# Mutations in a nanobody designed against diguanylate cyclase

Target, diguanylate cyclase: MPEAIKQKRMLRLVKSTNAIKSEQKPMIDSEDYYKQVERYAEQIRNTSNADEIIGILDIVLSETRGLRFSDEVFAAQEQVKRAEQKIESLKSELEQLRGLVQTDQMTGAFNRRGLEDIFKREAARADRNAQSLGVILVDLDNFKQINDNFGHQYGDSVLINLVTVAKETLRPSDIVARFGGEEFVILLPDVEMQDALTIIQRIQNNLTKSFSIQSDSKTLPITFSAGVALRSFGEHQNSVLSRADKALYQAKRTGKNRAIPALI

Starting nanobody, numbered sequentially along the chain: QVQLVESGGGLVQAGGSLRLSCGASGTSSIFIWMGWYRQASGKQRELVASIIEGGVALYADSVKGRFTISRDNAKNTVYLQMNSLKPEDTAVYYCKALQNLLGIVFDYWGQGTQVTVSS

Here is the predicted structure of the unmutated complex.
């Protein structure tokens, strides 16, 4: 760098009362810069030396670039900050919309769509870890009779109680989904058949304590029937649900209020 | 932001009565479902009574005929009237509420109130 350029930077510093503070280029306030340019313009008007005029113009260009780069960096940093805030807001909104799309609005269980996504994730995890995935298909016993004899609001209360009791009995890693009007699917990561049967029996016991409903001079306990299947390596959702459904059918045929393990 | 606060617990002699209250703050929305759980020492928490927005109540067999759940939707408050209390009713009683907010169901728990029934 020519010595004349360094000297011209020093000349700017000498003529400016707020020019230099540190060892490096300080940021110059836009209002101060405008006043500096006016001072340089007066210096140019009062000189007849072409080399001196060129030197002053070099200083002005250097300071203009410095100011411009600093303002551009600050503006870019503010734009990045605003963009990050917007991205975070959109992520929050997407999570809310995803919850609305994947959950049942009455019970808070996952819906059928949410179950599909979760099953894919849990099945892949089970295959990676050489583990079983318990799949339980649950159907409320006599649900039509409850609605017919006591009204739809009683049916709704029973559905909500089933999900609430199930969630309190299950572990955080376990999944409850509403598959149909009175049908639910429970996913149990990393369980054996005996564990799955024990868990579903505990849910049944906790639910049955809740209420019995009188219908046609008889008391109708709130119970469910279940089919329990262990997913095999690579088994598709439809296959394991079909096996659980066959076991559920047997539970209903053999007296209801029971869980039947599925055949291979 | 939603908070449930239970009150009305205490010590009572067998055959006596208590009335539990659970007030909600931090929302003006009506809960779609409210319920009372209890947890005796060394036991799992169990649902003993529930009530939906429309007023339909369900009771556990162990409390049926002795306990009455009710709600005041204007105050977002649920009550549990407990009559003919037995030593087996001794537990911490928890309020739970479900809220449907924009199509998503959120659950909230109270901190619990102790009920002790002496023989």
């Amino acid at each position: 760098m020519p010595e004349a350029i360094k000297q011209k930077r020093m000349l700017r510093l000498v003529k400016s009362t707020n020019a230099i503070k540190s060892e490096q280029k300080p940021m110059i306030d836009s209002e101060d810069y405008y006043k500096q340019v006016e001072r340089y313009a007066e210096q140019i008007r009062n000189t007849s030396n072409a080399d001196e005029i060129i030197g002053i113009l070099d200083i002005v260009l250097s300071e203009t670039r410095g100011l411009r780069f600093s303002d551009e960096v600050f503006a870019a940093q503010e734009q990045v900050k605003r963009a990050e805030q917007k991205i975070e807001s959109l992520k929050s909104e997407l999570e809310q919309l995803r919850g609305l799309v994947q959950t049942d609005q009455m019970t808070g269980a996952f819906n059928r769509r949410g179950l599909e996504d979760i099953f894919k994730r849990e099945a892949a995890r089970a295959d990676r870890n050489a583990q079983s995935l318990g799949v339980i298909l649950v159907d409320l016993d006599n649900f039509k009779q409850i609605n017919d004899n006591f009204g739809h609001q009683y049916g709704d209360s029973v559905l909500i109680n089933l999900v609430t009791v199930a969630k309190e009995t299950l572990r955080p890693s376990d999944i409850v989904a509403r598959f149909g009007g009175e049908e639910f699917v429970i996913l149990l990561p990393d369980v054996e058949m005996q564990d799955a049967l024990t868990i579903i029996q505990r849910i049944q016991n906790n639910l049955t304590k809740s209420f019995s409903i009188q219908s046609d001079s008889k008391t109708l306990p709130i119970t469910f029937s279940a089919g329990v299947a262990l997913r095999s390596f690579g088994e598709h959702q439809n296959s394991v649900l079909s096996r659980a459904d066959k076991a559920l059918y047997q539970a209903k045929r053999t007296g209801k209020n029971r869980a039947i393990p599925a055949l291979i | 932001q939603v908070q449930l606060v239970e009150s009305g617990g205490g010590l009572v002699q067998a055959g006596g009565s208590l009335r539990l209250s659970c007030g909600a703050s931090g929302t003006s929305s009506i809960f779609i479902w409210m319920g009372w759980y209890r947890q005796a020492s060394g036991k799992q928490r169990e649902l003993v009574a529930s009530i939906i927005e429309g007023g339909v109540a369900l009771y556990a067999d162990s409390v049926k005929g002795r306990f009455t759940i009710s709600r005041d939707n204007a105050k977002n408050t649920v009550y549990l009237q407990m009559n003919s209390l037995k030593p087996e009713d001794t537990a911490v009683y928890y309020c739970k509420a479900l809220q449907n907010l924009l199509g998503i169901v959120f659950d909230y728990w109270g901190q619990g109130t102790q009920v002790t029934v002496s023989s």

All structures here are computer models, and the effects on binding are predicted from them rather than measured.

Round 1. Where p.Trp33Phe is made, the binder's predicted affinity falls sharply. In the starting design, Trp33 of CDR1 rests against target Ile160 and Thr164 and hydrogen-bonds to Asn161; the variant cannot be placed reliably on the target. Phenylalanine is smaller and lacks the indole NH, which suggests that this helical patch needs tryptophan's broad ring, its hydrogen bond, or both. The starting design remains the current lead.

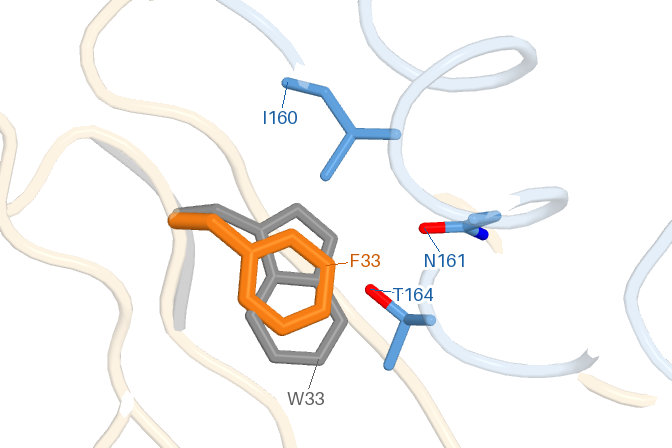
Mutation p.Trp33Phe, overlaid on the earlier pose beside target Ile160, Asn161 and Thr164, with the old side chain gray, the new one orange and target residues blue. Here and below, any dashes link polar atoms that lie close in one sampled model; some don't hold up in repeat predictions, and the text doesn't count them.

Round 2. The pair p.Gly54Gln/p.Leu98Lys appears beneficial to predicted binding. In CDR2, Gln54 packs against target Gln153, which glycine only grazes. In CDR3, Lys98 likewise turns a marginal contact with target Ile160 and Thr164 into packing. Elsewhere, binder Tyr37 gains a hydrogen bond to target Glu168, while binder Lys96 and Ile104 lose some packing. Longer reach may explain the gain, although neither mutation is isolated. Both enter the current lead.

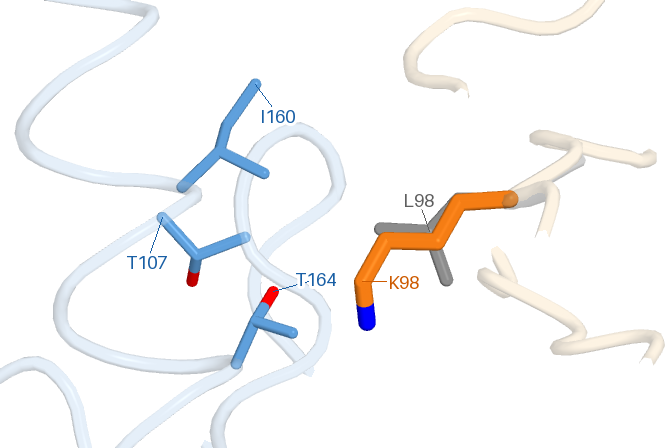
Mutation p.Leu98Lys with target Thr107, Ile160 and Thr164.

Round 3. Under p.Leu58Phe/p.Gly103Ser, computed affinity for the target goes down steeply. In the current lead, Leu58 of CDR2 nestles against target Tyr154, Ser157 and Val158, and Gly103 of CDR3 skims target Thr103 and Gln105. The variant has no dependable bound model. An aromatic ring may fit poorly in leucine's place, but the serine could also be responsible.

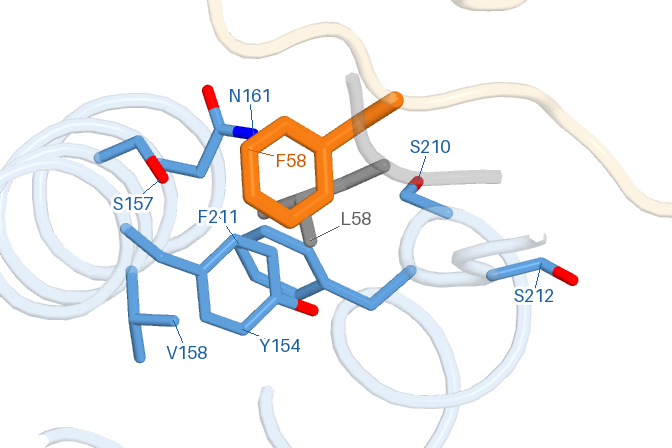
Mutation p.Leu58Phe among target residues including Tyr154, Ser157, Val158 and Phe211.

Round 4. Where p.Val56Phe is made, modelled affinity drops. At this CDR2 position, valine and phenylalanine both lie against target Gln153 and Tyr154. The larger side chain finds no new partner, so its bulk may simply be awkward against this helix. The current lead is unchanged.

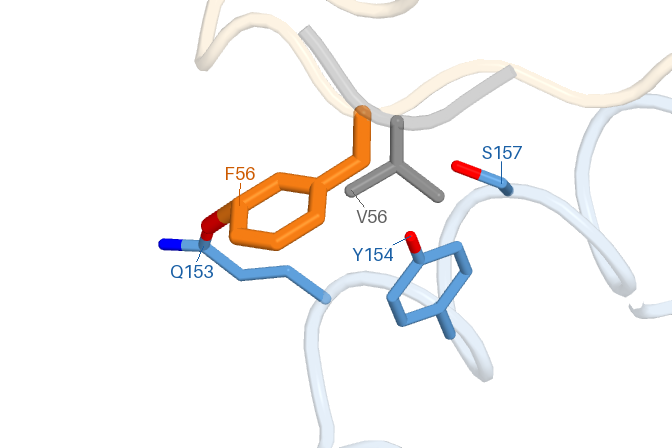
Mutation p.Val56Phe with target Gln153, Tyr154 and Ser157.

Round 5. The pair p.Ile52Lys/p.Gln54Tyr appears severely detrimental to predicted binding. In the current lead, both CDR2 residues contact target Gln153, and Ile52 also meets target Ser157. No credible pose emerges for the variant. Putting a charge where a branched hydrocarbon packs is a plausible cost, though its effect cannot be separated from that of the tyrosine.

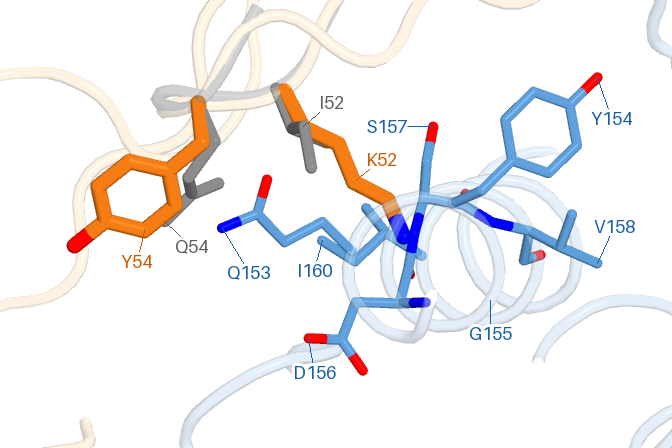
Mutations p.Ile52Lys/p.Gln54Tyr, overlaid on the earlier pose near target Gln153, Tyr154 and Ser157.

Round 6. Under p.Lys98Gly, expected affinity goes down sharply. Glycine removes the whole side chain that lies across target Ile160 and Thr164, and the binder's placement becomes uncertain. Together with the marginal contact of the original leucine, this suggests that position 98 benefits from a long side chain, with lysine's methylene groups probably supplying the packing. Lys98 stays.

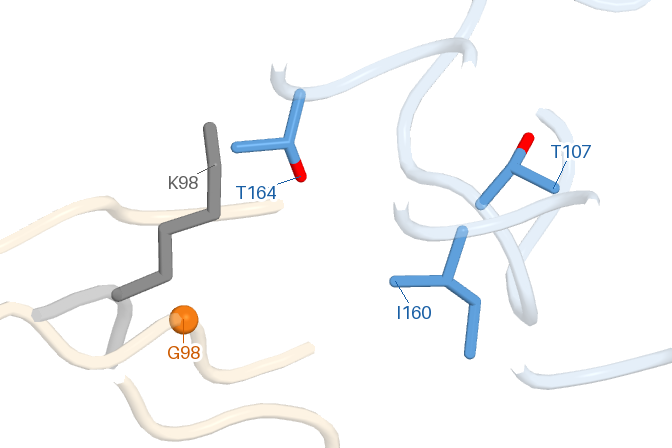
Mutation p.Lys98Gly with target Thr107, Ile160 and Thr164.

Round 7. Where p.Gly103Lys is made, predicted affinity falls far below that of the current lead. Glycine only brushes target Thr103 and Gln105, whereas lysine packs against target Leu100 and Gln105. Binder Leu47, Asp61 and Ile104 also gain contacts with target Phe211, Lys209 and Gln96, respectively. These added contacts do not explain the loss, and the mutation is dropped.

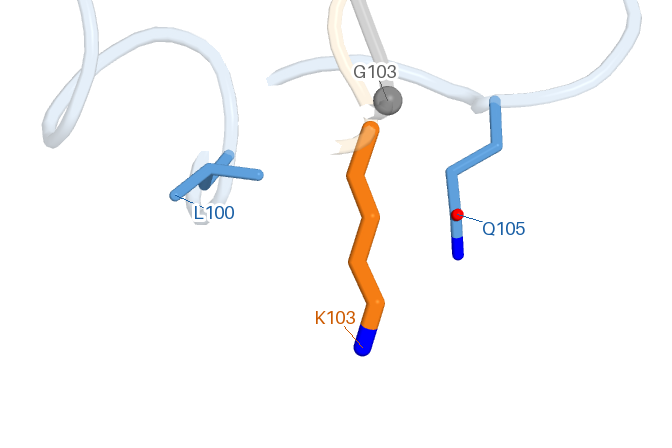
Mutation p.Gly103Lys with target Leu100 and Gln105.

Round 8. The pair p.Leu58Tyr/p.Val105Pro appears highly detrimental to modelled binding. It alters two patches: Leu58 sits on target Tyr154, Ser157 and Val158, and Val105 of CDR3 on target Gln105 and Gly108. The resulting complex is too uncertain to show new contacts. Tyrosine may crowd the first site, or proline may restrict the CDR3 backbone at the second.

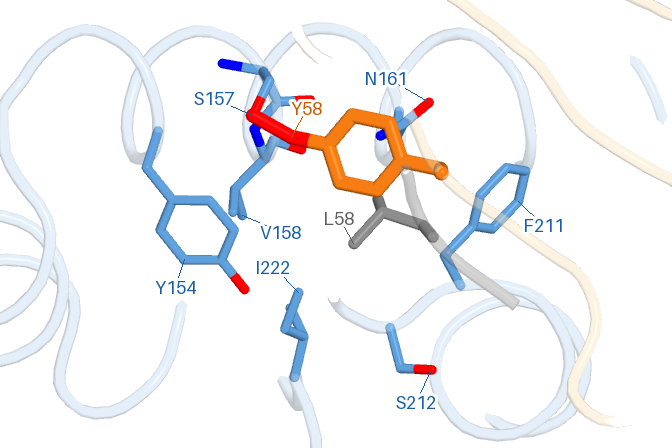
Mutation p.Leu58Tyr among target residues including Tyr154, Ser157, Val158 and Phe211.

Round 9. Under p.Ile52Leu/p.Val56Thr, computed affinity goes down. Leu52 keeps isoleucine's contact with target Ser157 but loses Gln153, while Thr56 retains valine's contacts with target Gln153 and Tyr154. Binder Leu47 picks up target Phe211. Both mutations roughly conserve size, so the cost may come from altered branching at 52 or added polarity at 56. Neither is kept.

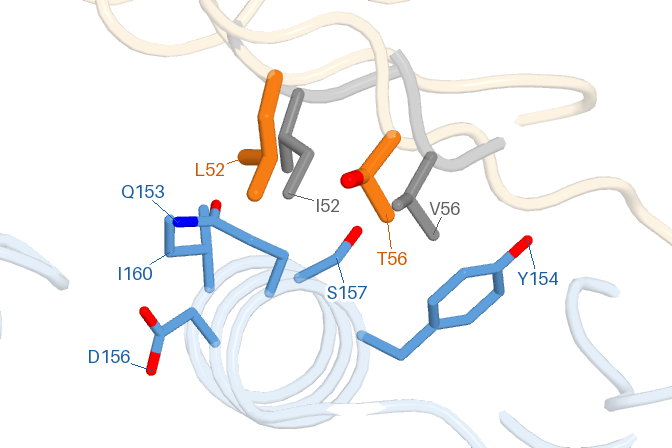
Mutations p.Ile52Leu/p.Val56Thr near target Gln153, Tyr154 and Ser157.

Round 10. Where p.Trp33Lys/p.Gln54His is made, predicted affinity plunges. The mutations replace the ring that engages target Ile160, Asn161 and Thr164 and the glutamine that meets target Gln153, and no trustworthy pose results. Given round 1, losing tryptophan is the likelier cause, although histidine may contribute.

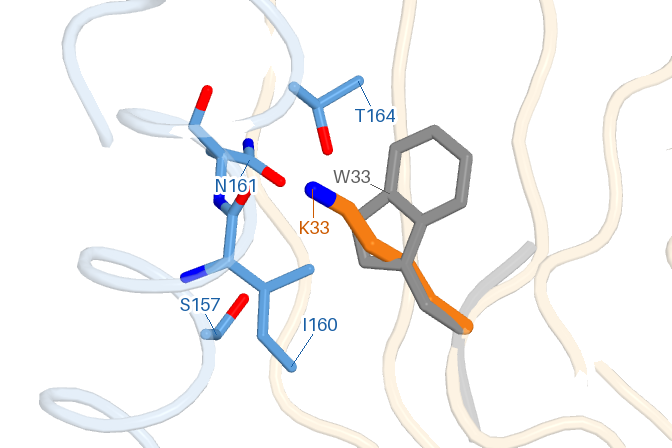
Mutation p.Trp33Lys, overlaid on the earlier pose beside target Ser157, Ile160, Asn161 and Thr164.

Round 11. The pair p.Ile52Leu/p.Leu58Phe appears strongly detrimental to computed binding. In the current lead, Ile52 and Leu58 together cover target Gln153, Tyr154, Ser157 and Val158; the variant has no well-defined binding mode. Leu52 is compatible with a pose in round 9, whereas every variant with an aromatic residue at 58 lacks one. This implicates Phe58 without isolating it.

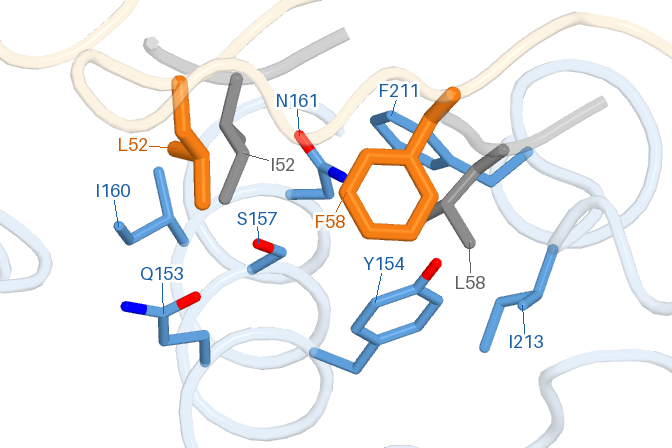
Mutations p.Ile52Leu/p.Leu58Phe near target Gln153, Tyr154, Ser157 and Phe211.

Round 12. Under p.Gly103Gln/p.Ile104Arg, predicted affinity holds roughly steady. In place of glycine's glancing contacts, Gln103 packs against target Val101 and Gln105 and forms a backbone hydrogen bond with target Thr103. Arg104, like isoleucine, hardly reaches that threonine. Binder Lys64 adds a hydrogen bond to target Thr219. The extra contacts bring no clear advantage, so the current lead stands.

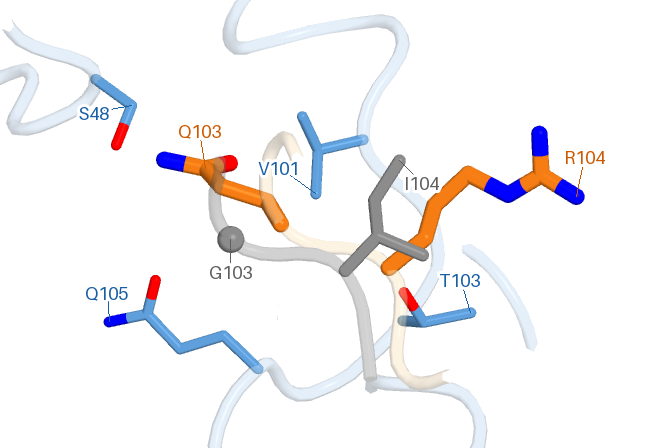
Mutations p.Gly103Gln/p.Ile104Arg with target Ser48, Val101, Thr103 and Gln105.

Round 13. Where p.Val56Gly is made, modelled affinity climbs. Valine's packing against target Gln153 and Tyr154 gives way to a backbone hydrogen bond with target Ser157, and binder Gln54 also stops packing against Gln153. Removing the side chain probably lets the CDR2 backbone approach the helix, a reading consistent with the cost of phenylalanine in round 4. Gly56 joins the current lead.

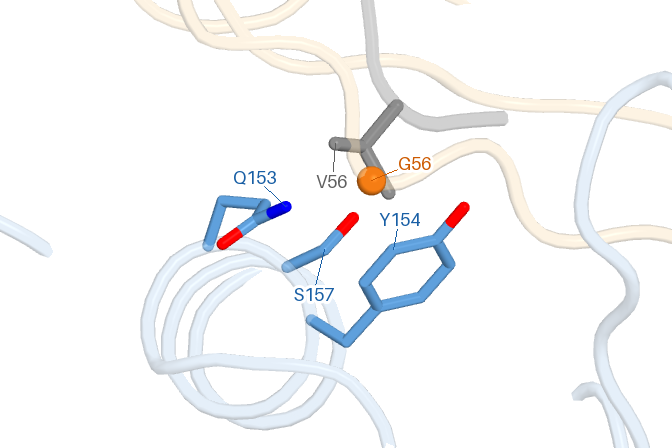
Mutation p.Val56Gly with target Gln153, Tyr154 and Ser157.

Round 14. The pair p.Ala57Leu/p.Gly103Leu appears very detrimental to predicted binding. The binder adopts a different pose. Ala57 of CDR2 only grazes target Tyr154, Phe211 and Ser212, whereas Leu57 makes backbone hydrogen bonds with target Ser210 and leans on Ile213 and Gln214. Leu103 has no stable partner, losing glycine's faint contact with target Gln105. The new arrangement seems less favorable, but either leucine could cause it.

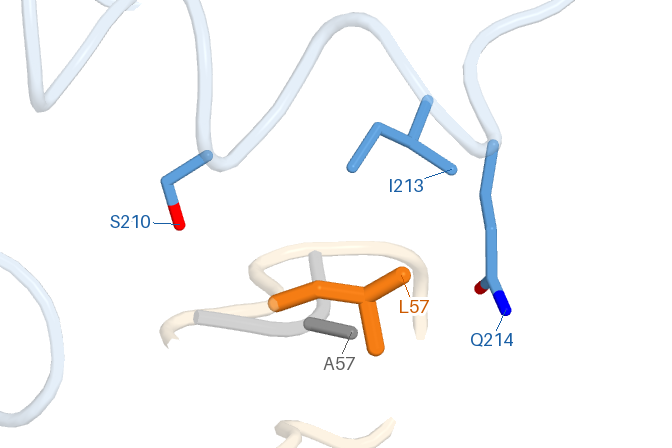
Mutation p.Ala57Leu with target Ser210, Ile213 and Gln214, the earlier binder overlaid on the new pose.

Round 15. Under p.Leu58Ser/p.Leu102Tyr, expected affinity goes down steeply. In the current lead, Leu58 contacts target Ser157, Val158, Asn161, Phe211 and Ile222, while Leu102 of CDR3 has no lasting contact. The variant cannot be positioned with confidence. A small polar serine probably leaves the largely hydrophobic site at 58 unfilled, although an effect of Tyr102 is not excluded.

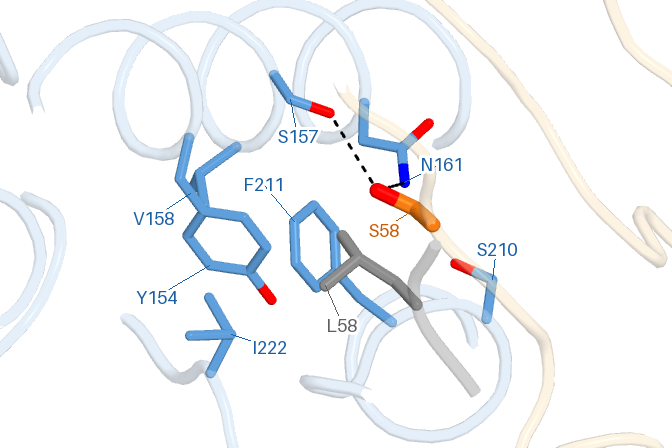
Mutation p.Leu58Ser among target residues including Ser157, Val158, Phe211 and Ile222.

Round 16. Where p.Gln99Arg is made, computed affinity is essentially preserved. Neither glutamine nor arginine at this CDR3 position holds a persistent contact with the target, which probably explains why the added charge matters little. The current lead keeps Gln99.

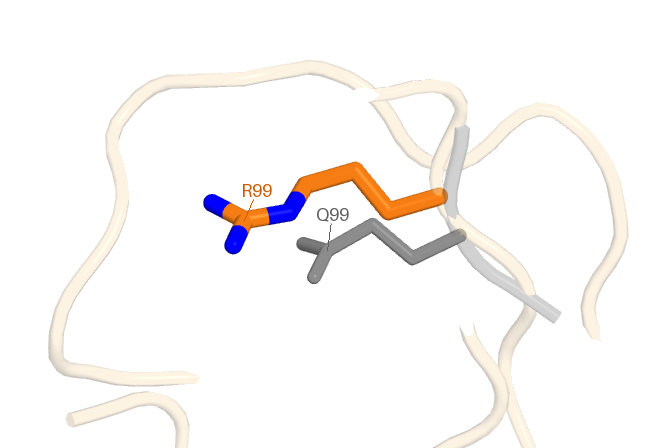
Mutation p.Gln99Arg, with no target residue near enough to be drawn.

Round 17. The pair p.Ser28Ile/p.Tyr59Ile appears beneficial to predicted binding. Position 28 of CDR1 has no stable target contact before or after. In CDR2, Tyr59 only skims target Ser210, Phe211, Ser212 and Gln214, whereas Ile59 forms a backbone-to-backbone hydrogen bond with Ser212 and packs against Gln214. Binder Ala57 gains backbone pairing and packing with target Gln214, and binder Leu47 meets target Phe211. Closer pairing with this target loop plausibly explains the gain, though Ile59 is not tested alone. Both mutations are kept.

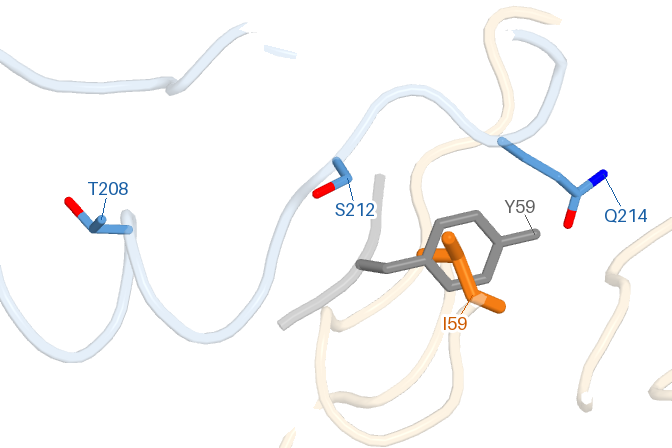
Mutation p.Tyr59Ile with target Thr208, Ser212 and Gln214.

The best design overall carries p.Ser28Ile/p.Gly54Gln/p.Val56Gly/p.Tyr59Ile/p.Leu98Lys. It is predicted to bind far better than the starting nanobody, and its interface is modelled with confidence.

Final sequence: QVQLVESGGGLVQAGGSLRLSCGASGTISIFIWMGWYRQASGKQRELVASIIEQGGALIADSVKGRFTISRDNAKNTVYLQMNSLKPEDTAVYYCKAKQNLLGIVFDYWGQGTQVTVSS

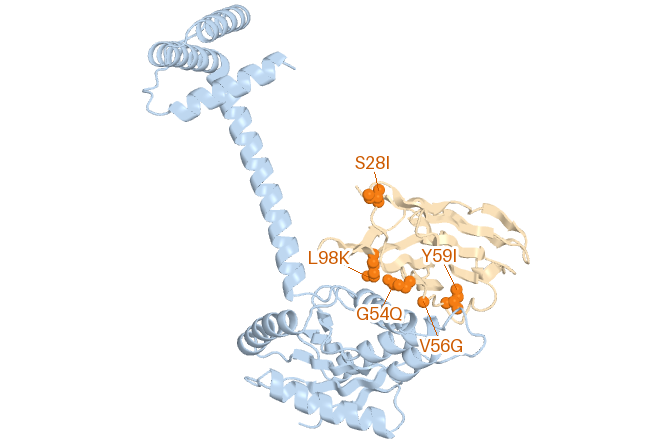
The final complex, with the target pale blue, the binder pale orange and side chains that differ from the start as orange spheres.

Against the target helix bearing Gln153 to Glu168, the predictions favor tryptophan at binder position 33, packing against Ile160 and Thr164 and hydrogen-bonding to Asn161, and a long side chain such as lysine at 98 on the same patch. Single mutations support both choices. Binder Ser50 also bonds to target Asn161, while binder Tyr37 and Lys96 meet target Glu168 with a hydrogen bond and a salt bridge, though these positions are untested.

In CDR2, the predictions favor glycine at 56 and, on evidence from paired mutations, branched aliphatic residues around it: isoleucine at 52 and 59, and leucine at 58 against target Val158 and Phe211. In the best design, the backbones of binder Ala57, Ile59 and Ala60 pair with target Gln214, Ser212 and Ser210, supported by framework residues including Asp61 and Lys64. In CDR3, Ile104 and Val105 cover a separate target patch formed by Gln96, Gly99, Gln105 and Gly108.

The predictions disfavor replacing binder Trp33, removing the side chain at 98, adding bulk at 56 and placing lysine at 103. Less directly, they argue against aromatic or small polar residues at 58 and lysine at 52. Overall, they favor well-fitted side chains and close backbone hydrogen bonding over simply adding contacts.